# Shaping a nanobody against a UPF0102 protein

The target is the UPF0102 protein NLF92_03020 from Alteromonadaceae, possibly just one domain of it.

Target sequence: MAQNNAQFAYARGLLVEQKVARYLQSKGLILVTQNFSAKCGEIDLVMRDKATWVFVEVKYRKKGSHGTALEQFTAQKRRKLTAAIYVFMAKYNLNPNHVEHRIDLVAIDGNKARWLTSI

Starting nanobody: QVQLQESGGGLVQAGGSLRLSCAASGSIKSIIVAGWYRQAPGKQREFVAISNSQRARYAGSVKGRFTISRDNAKNTVYLQMNSLEPEDTAVYYCNVLVQKGYYWGQGTQVTVSA

Predicted complex (target, then binder):
């Protein structure tokens, strides 16, 4: 049960991220890359909002899950995401002190999306 | 390792048009994201346009007048500027994101006279 759920959750996560990317682009953002992975963590979507770099965490809420999407974005998850952002910036020679950036959360609950900016 | 060269700037009267080019040299596969920014004297650098392979977005002040485009075979990014106004006077910078990194050009001057 748990192993099969992990495979289905991973596959569903990729599909949800693709839908979120299309949604955010329809709202005027520009997709840079998906699923950036570093040893310390991962970034689901990297987007641009004009001059700003937007690092997006995508959360799909399953039936029976607990708490809001923001409550499920724990301090540990934020630390891992932040570490991956710094790796991304280093790879592309982006100076965090000179580059406007933010973290956004997109929660998908069935066919509905909630976009929380600057979390 | 990757170098960007802007060209196509110059002096133009209000109402005129210019086409800026930004040629990427060096070992690159493809341009993931391209952008144009500008800086007028005494002002901060500001966003003009950005695109990936599918979509483009513009600053409100240039929407409808400026068009970003690209020619991937030539690794070149363009900014078509129509209906130019004196307020468009600035140094224009291109940038690109490629797999190897994020690079800026050195800028090209655009001057729009009344």
């Amino acid at each position: 049960m748990a192993q099969n759920n992990a495979q289905f959750a991973y596959a569903r996560g990729l599909l949800v991220e693709q839908k979120v990317a299309r949604y955010l682009q329809s709202k005027g953002l520009i997709l840079v890359t998906q699923n950036f992975s570093a040893k310390c963590g991962e970034i689901d979507l990297v987007m641009r909002d004009k001059a700003t770099w937007v690092f997006v965490e995508v959360k799909y809420r399953k039936k029976g899950s607990h708490g809001t999407a923001l409550e499920q974005f724990t301090a540990q998850k934020r630390r891992k995401l932040t570490a991956a952002i710094y790796v991304f910036m280093a790879k592309y020679n982006l100076n965090p002190n000179h580059v406007e950036h933010r973290i956004d959360l997109v929660a998908i609950d069935g066919n509905k999306a909630r976009w929380l900016t600057s979390i | 390792q990757v170098q960007l060269q802007e060209s196509g700037g110059g002096l133009v009267q209000a109402g005129g048009s210019l086409r800026l080019s930004c040629a990427a040299s060096g070992s690159i596969k493809s341009i993931i994201v391209a952008g144009w920014y500008r800086q007028a004297p005494g002002k901060q650098r500001e966003f003009v346009a950005i695109s990936n392979s599918q979509r483009a977005r513009y600053a409100g002040s240039v929407k409808g007048r400026f068009t970003i485009s690209r020619d991937n075979a030539k690794n070149t990014v363009y900014l078509q500027m129509n209906s130019l106004e004196p307020e468009d006077t600035a140094v224009y910078y291109c940038n690109v994101l490629v797999q190897k990194g994020y690079y800026w050009g050195q800028g090209t001057q655009v001057t729009v006279s009344a």

The target's site centers on strand residues Ile30, Leu31, Val32, Arg48 and Trp53, bordered by loops carrying Gly28, Lys50 and Leu94 and helices carrying Gln25 and Tyr92. Numbering is sequential along each chain, without an antibody scheme.

Structures and outcomes alike are computed, with effects judged from interface scores rather than experiment. Each step mutates the parent, the best nanobody so far.

## Tryptophan in place of Ile32

Does a larger side chain help in CDR1? The ranking hardly changes, so the parent stays. Ile32 only grazes the target's Val32, whereas tryptophan rests against its Thr33. Other contacts come and go, including a lost hydrogen bond from the binder's Tyr102 to the target's Arg48, and these changes may cancel out.

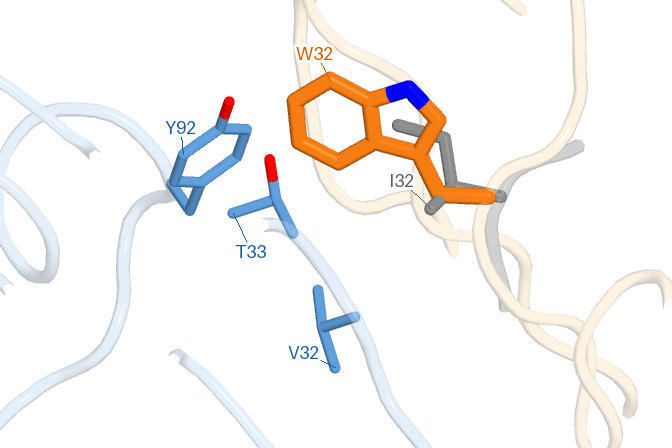
Tryptophan (orange) replaces Ile32 (gray) near the target's Val32, Thr33 and Tyr92 (blue). Only one of the repeated predictions is pictured each time, with dashes for its possible hydrogen bonds; the discussion ignores those that don't recur across predictions.

## Tyrosine in place of Gly101

What happens when this CDR3 glycine gains a ring? The variant ranks far lower and is dropped. Glycine just brushes the target's Tyr92, and with tyrosine no reliable complex is predicted. The loop may lack room, or need a backbone shape that glycine adopts most easily.

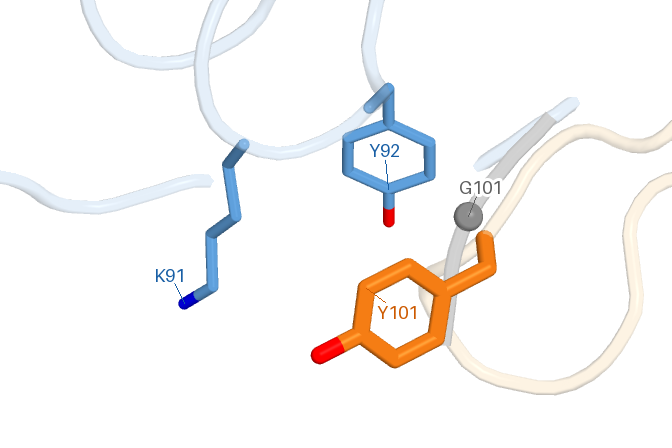
Tyrosine replaces Gly101 near the target's Lys91 and Tyr92.

## Aspartate in place of Gly101

How does a smaller, charged residue fare there? It too is far inferior by the score and is discarded, having no dependable pose. Two such different replacements suggest that glycine's tiny size or flexibility matters more than its faint contact.

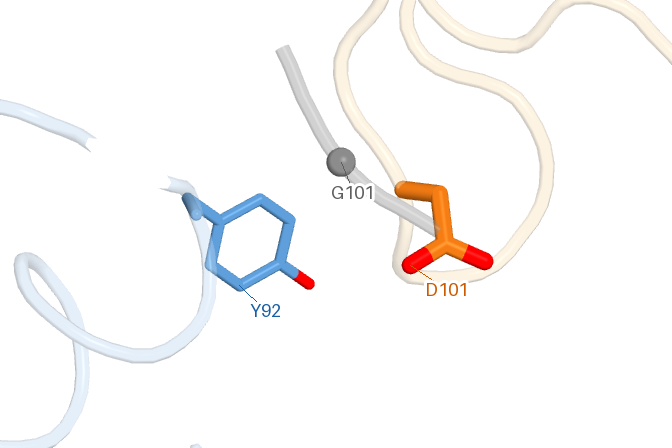
Aspartate replaces Gly101 near the target's Tyr92.

## Isoleucine in place of Leu97, aspartate in place of Gln99

What do these two CDR3 mutations do together? They are predicted to boost binding, and both enter the parent. Isoleucine keeps leucine's contacts with the target's Trp53 and Tyr92 and adds its Val32, while position 99 stays peripheral.

Elsewhere, the binder's Val33 reaches the target's Ile30, Gln54 hydrogen-bonds to the target's Gln25, and Arg57 forms a salt bridge with the target's Asp49, although Tyr102 loses its bond to Arg48. Neither mutation can be credited alone.

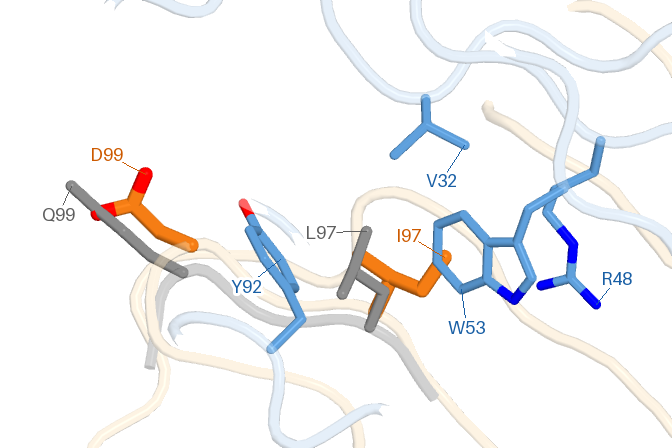
Isoleucine replaces Leu97 and aspartate replaces Gln99, shown with the target's Val32, Arg48, Trp53 and Tyr92.

## Glutamate in place of Tyr102

Can an acid stand in for this CDR3 aromatic? The mutation is computed to be favorable and is kept. Tyrosine lies against the target's Trp53, Tyr92 and Leu94. Glutamate retains Trp53 and Leu94 and forms a salt bridge with the target's Arg48, a charge pairing that probably drives the gain. The binder's Tyr37 also picks up a hydrogen bond to the backbone of the target's Lys50.

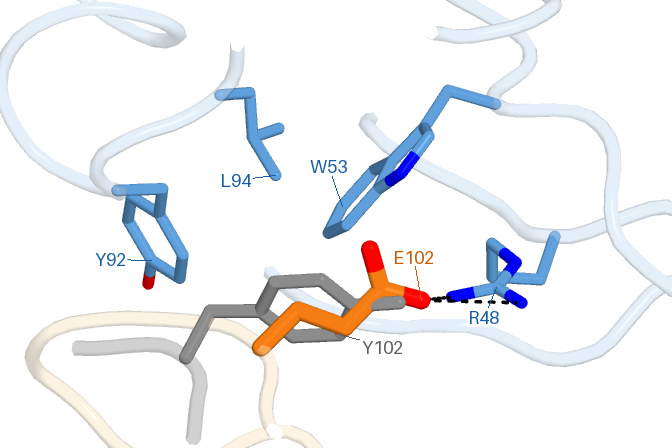
Glutamate replaces Tyr102 among the target's Arg48, Trp53, Tyr92 and Leu94.

## Aspartate in place of Val33, serine in place of Arg57

What follows from changing CDR1 and CDR2 at once? The pair ranks far lower, yields no trustworthy pose and is dropped. In the parent, Val33 covers the target's Ile30 and Val32, while Arg57 bonds to its Gly28 backbone and Asp49. Burying a charge against hydrophobic residues is plausibly costly, but this step cannot separate the mutations.

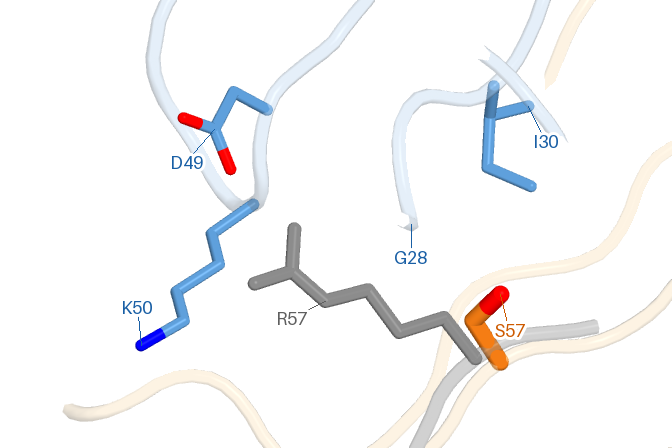
Serine replaces Arg57, laid onto the parent's pose near the target's Gly28, Ile30, Asp49 and Lys50.

## Aspartate in place of Ile97, alanine in place of Gly101

How does CDR3 respond to this pair? It is computed to be strongly unfavorable and is rejected, with no convincing complex. Aspartate would put a charge where isoleucine nestles among the target's Val32, Arg48, Trp53 and Tyr92, and alanine replaces a glycine that has already proved sensitive. Either could be responsible.

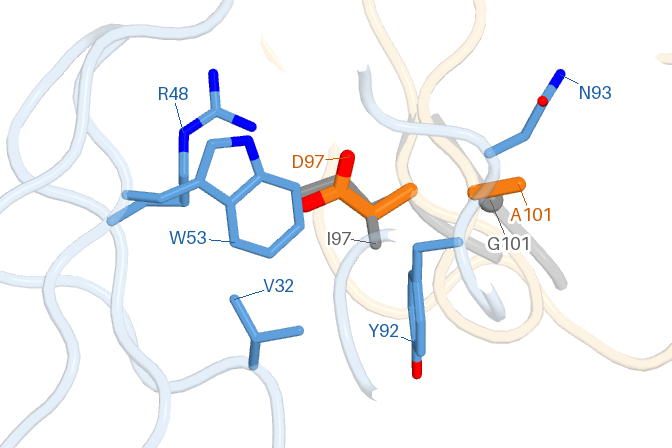
Aspartate replaces Ile97 and alanine replaces Gly101, laid onto the parent's pose near the target's Val32, Arg48, Trp53 and Tyr92.

## Threonine in place of Val98

Does a hydroxyl matter at this CDR3 position? The score barely moves, and the parent stands. Both residues only skim the target's Tyr92. A new hydrogen bond from the binder's Asn95 to the target's Arg48 brings no clear benefit.

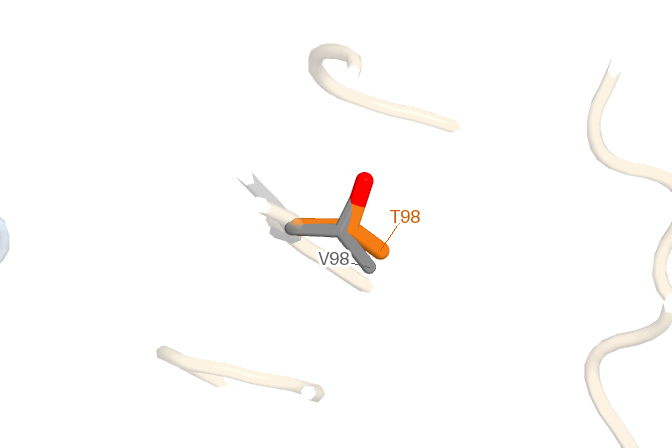
Threonine replaces Val98, with no target residue close enough to draw.

## Histidine in place of Arg55, glutamate in place of Arg57

What if CDR2 gives up two positive charges? The variant ranks level with the parent and is not adopted. Histidine rests on the target's Gln25 as arginine does. Glutamate still touches the target's Gly28 but lacks the backbone hydrogen bond and the Asp49 salt bridge. Removing arginine's repulsion with the target's Lys50 may compensate.

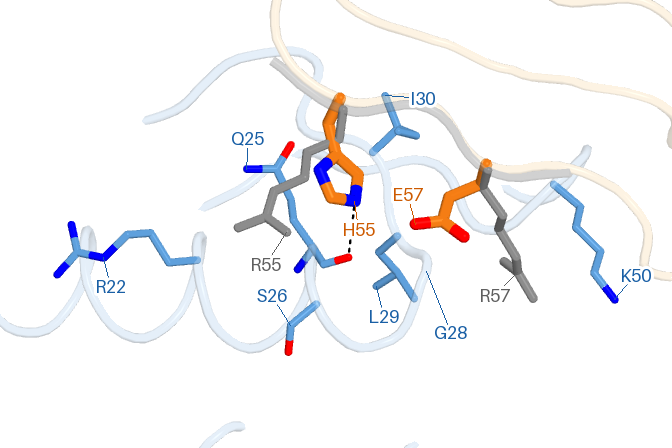
Histidine replaces Arg55 and glutamate replaces Arg57 near the target's Gln25, Gly28 and Lys50.

## Histidine in place of Ile97

Would a polar ring suit this CDR3 position? It is predicted to diminish binding sharply, so isoleucine stays. No reliable pose emerges, suggesting that the patch formed by the target's Val32, Trp53 and Tyr92 prefers an aliphatic partner.

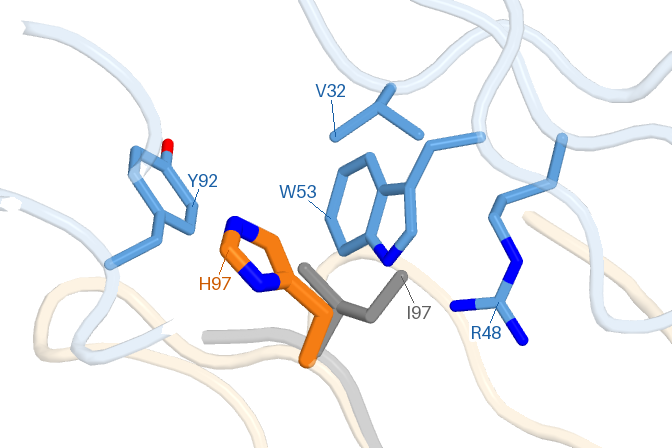
Histidine replaces Ile97, laid onto the parent's pose among the target's Val32, Arg48, Trp53 and Tyr92.

## Lysine in place of Glu102

What does reversing this charge do? The variant is far inferior by the score and is set aside, without a credible pose. Lysine would face the target's Arg48 with a like charge, presumably turning attraction into repulsion.

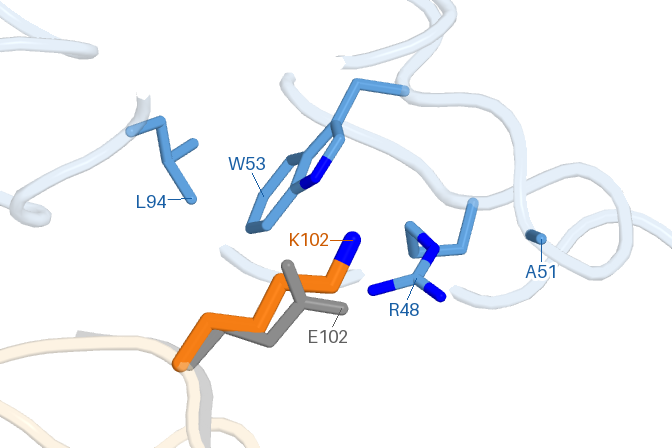
Lysine replaces Glu102, laid onto the parent's pose near the target's Arg48, Trp53 and Leu94.

## Methionine in place of Glu102

And what about a neutral side chain? Methionine ranks lower, though less drastically, and glutamate remains. Packing against the target's Trp53 and Leu94 survives, but the salt bridge disappears, along with a few contacts elsewhere. The series suggests that packing sustains the pose while negative charge adds to it.

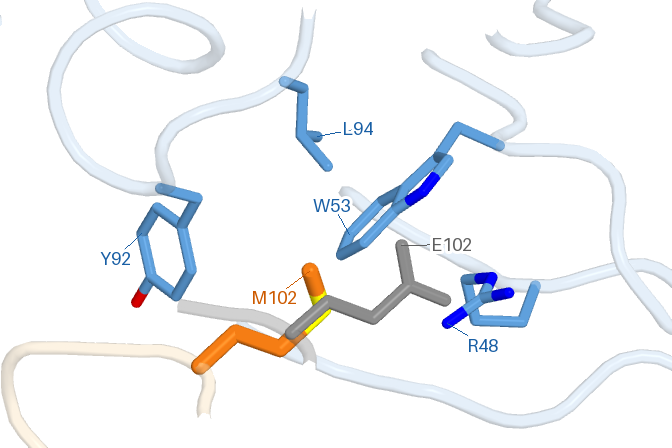
Methionine replaces Glu102 among the target's Arg48, Trp53, Tyr92 and Leu94.

## Methionine in place of Ile50, arginine in place of Val98

Do longer side chains in CDR2 and CDR3 make a difference? Their computed effect is about neutral, and neither is kept. Methionine preserves isoleucine's contacts with the target's Ile30 and Arg48 and also reaches its Lys50. Arginine, like valine, hardly meets the target's Tyr92.

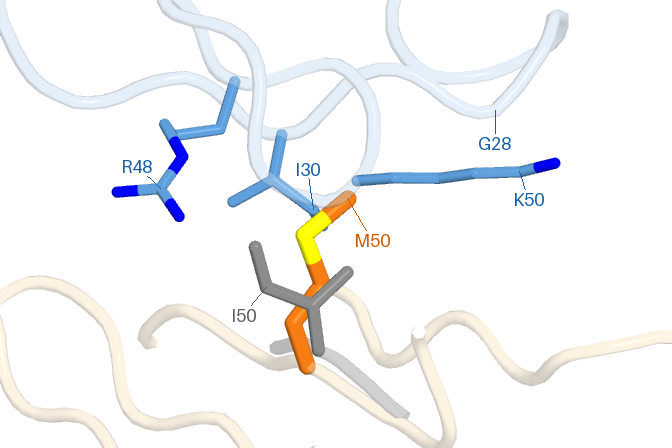
Methionine replaces Ile50 near the target's Ile30, Arg48 and Lys50.

## Leucine in place of Arg57

How does a hydrophobic residue fare at this CDR2 position? It ties with the parent, which stays. Leucine sits against the target's Gly28 and Ile30, perhaps making up for arginine's lost polar bonds through packing and relief from the target's positive Lys50.

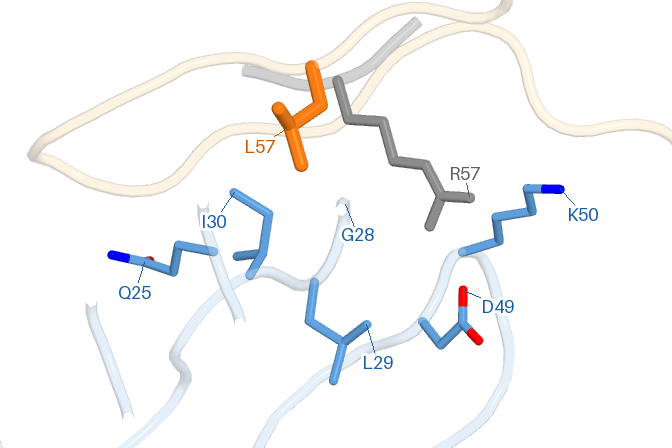
Leucine replaces Arg57 near the target's Gly28, Ile30, Asp49 and Lys50.

## Alanine in place of Ser51, leucine in place of Ile97

What comes of trimming a CDR2 serine while restoring the CDR3 leucine? The ranking is essentially unchanged, and so is the parent. Position 51 scarcely contacts the target's Ile30 either way. Leucine holds the target's Trp53 and Tyr92 but misses its Val32 and Arg48, so isoleucine's extra reach appears dispensable here.

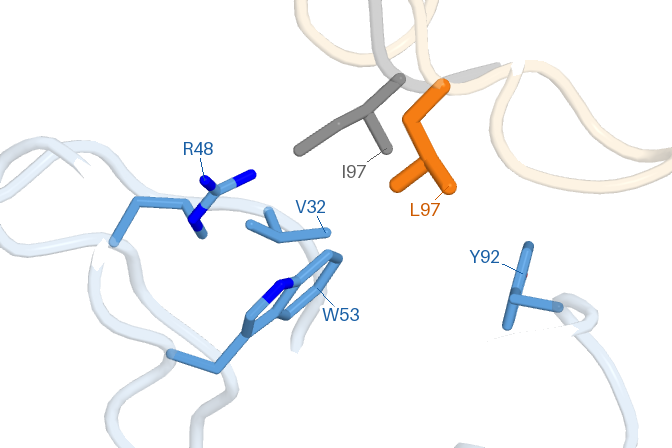
Leucine replaces Ile97 near the target's Val32, Arg48, Trp53 and Tyr92.

## Leucine in place of Asn52

Can a similarly sized hydrophobic residue replace this CDR2 amide? The swap is computed to be highly unfavorable and is dropped, with no dependable complex. Asparagine lies against the target's Ile30 and hydrogen-bonds to its Gln25 and Leu31 backbone. Leucine's side chain can make neither bond, probably removing an anchor.

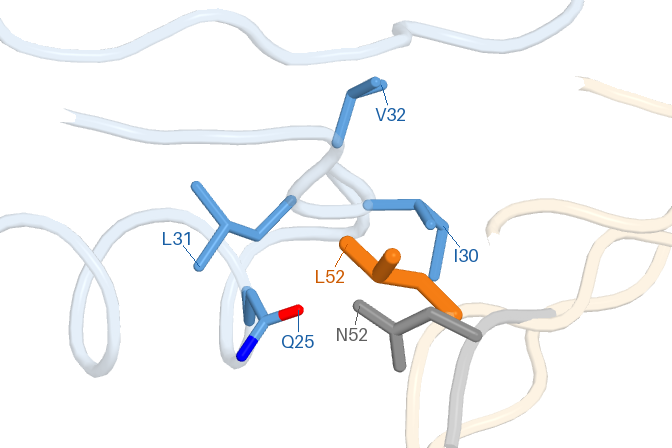
Leucine replaces Asn52, laid onto the parent's pose near the target's Gln25, Ile30 and Leu31.

## Threonine in place of Arg57, methionine in place of Asp99

What is the effect of removing these two charges? The variant scores about the same and is not carried forward. Threonine keeps the hydrogen bond to the target's Gly28 backbone, shedding both the Asp49 attraction and the Lys50 repulsion. Methionine, like aspartate, remains marginal beside the target's Tyr92.

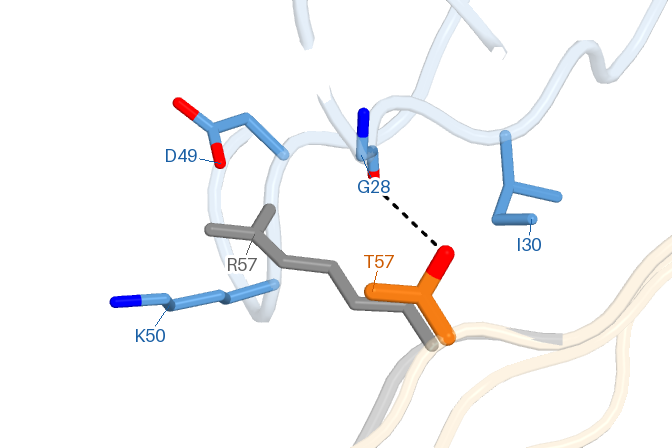
Threonine replaces Arg57 near the target's Gly28, Ile30, Asp49 and Lys50.

## Histidine in place of Arg57

How does a polar ring do at this position? It is superior by the score and becomes the parent. Histidine trades arginine's bonds for hydrogen bonds to the backbone of the target's Gln25 and Leu29, while lying against its Gly28 and Ile30. The binder's Arg55 also reaches the target's Ser26. Since leucine packs similarly without a gain, the new hydrogen bonds likely make the difference.

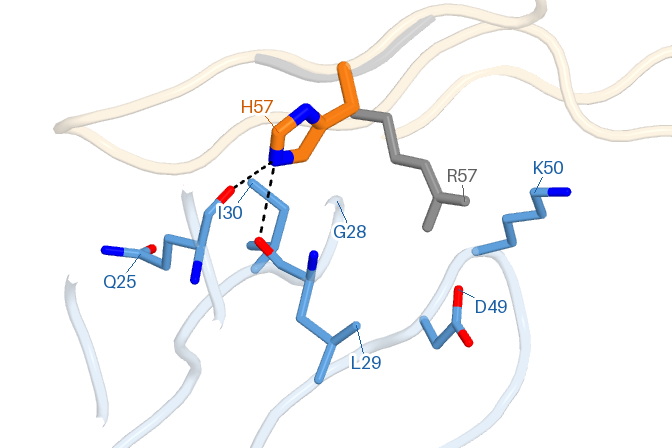
Histidine replaces Arg57 near the target's Gln25, Gly28, Leu29 and Ile30.

## The resulting nanobody

The best design carries histidine in place of Arg57, isoleucine in place of Leu97, aspartate in place of Gln99 and glutamate in place of Tyr102. It ranks far higher than the start, with a confidently predicted interface.

Final sequence: QVQLQESGGGLVQAGGSLRLSCAASGSIKSIIVAGWYRQAPGKQREFVAISNSQRAHYAGSVKGRFTISRDNAKNTVYLQMNSLEPEDTAVYYCNVIVDKGEYWGQGTQVTVSA

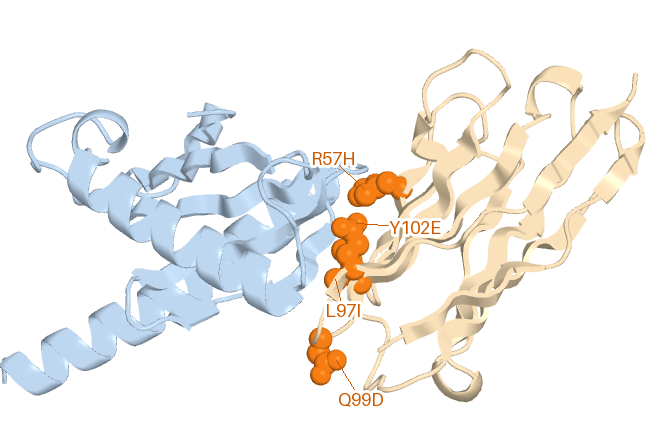
The final complex shows the target in pale blue, the binder in pale orange and the mutated side chains as orange spheres.

## What this target wants

The predictions favor an acid at binder position 102, paired with the target's Arg48, and isoleucine or leucine at 97, against its Trp53 and Tyr92. In CDR2 they favor Asn52 and His57, whose hydrogen bonds reach the target's backbone. The binder's Val33 and Ile50 supply hydrophobic cover for the target's Ile30, while framework Tyr37 and Phe47 rest on its Lys50 loop. Binder positions 32, 51, 55, 98 and 99 appear tolerant, though most were varied only in pairs.

The predictions argue against a positive charge at 102, a polar ring at 97, losing the amide at 52 and replacing Gly101. Aspartate at 33 or 97 is also suspect, although neither was tried alone.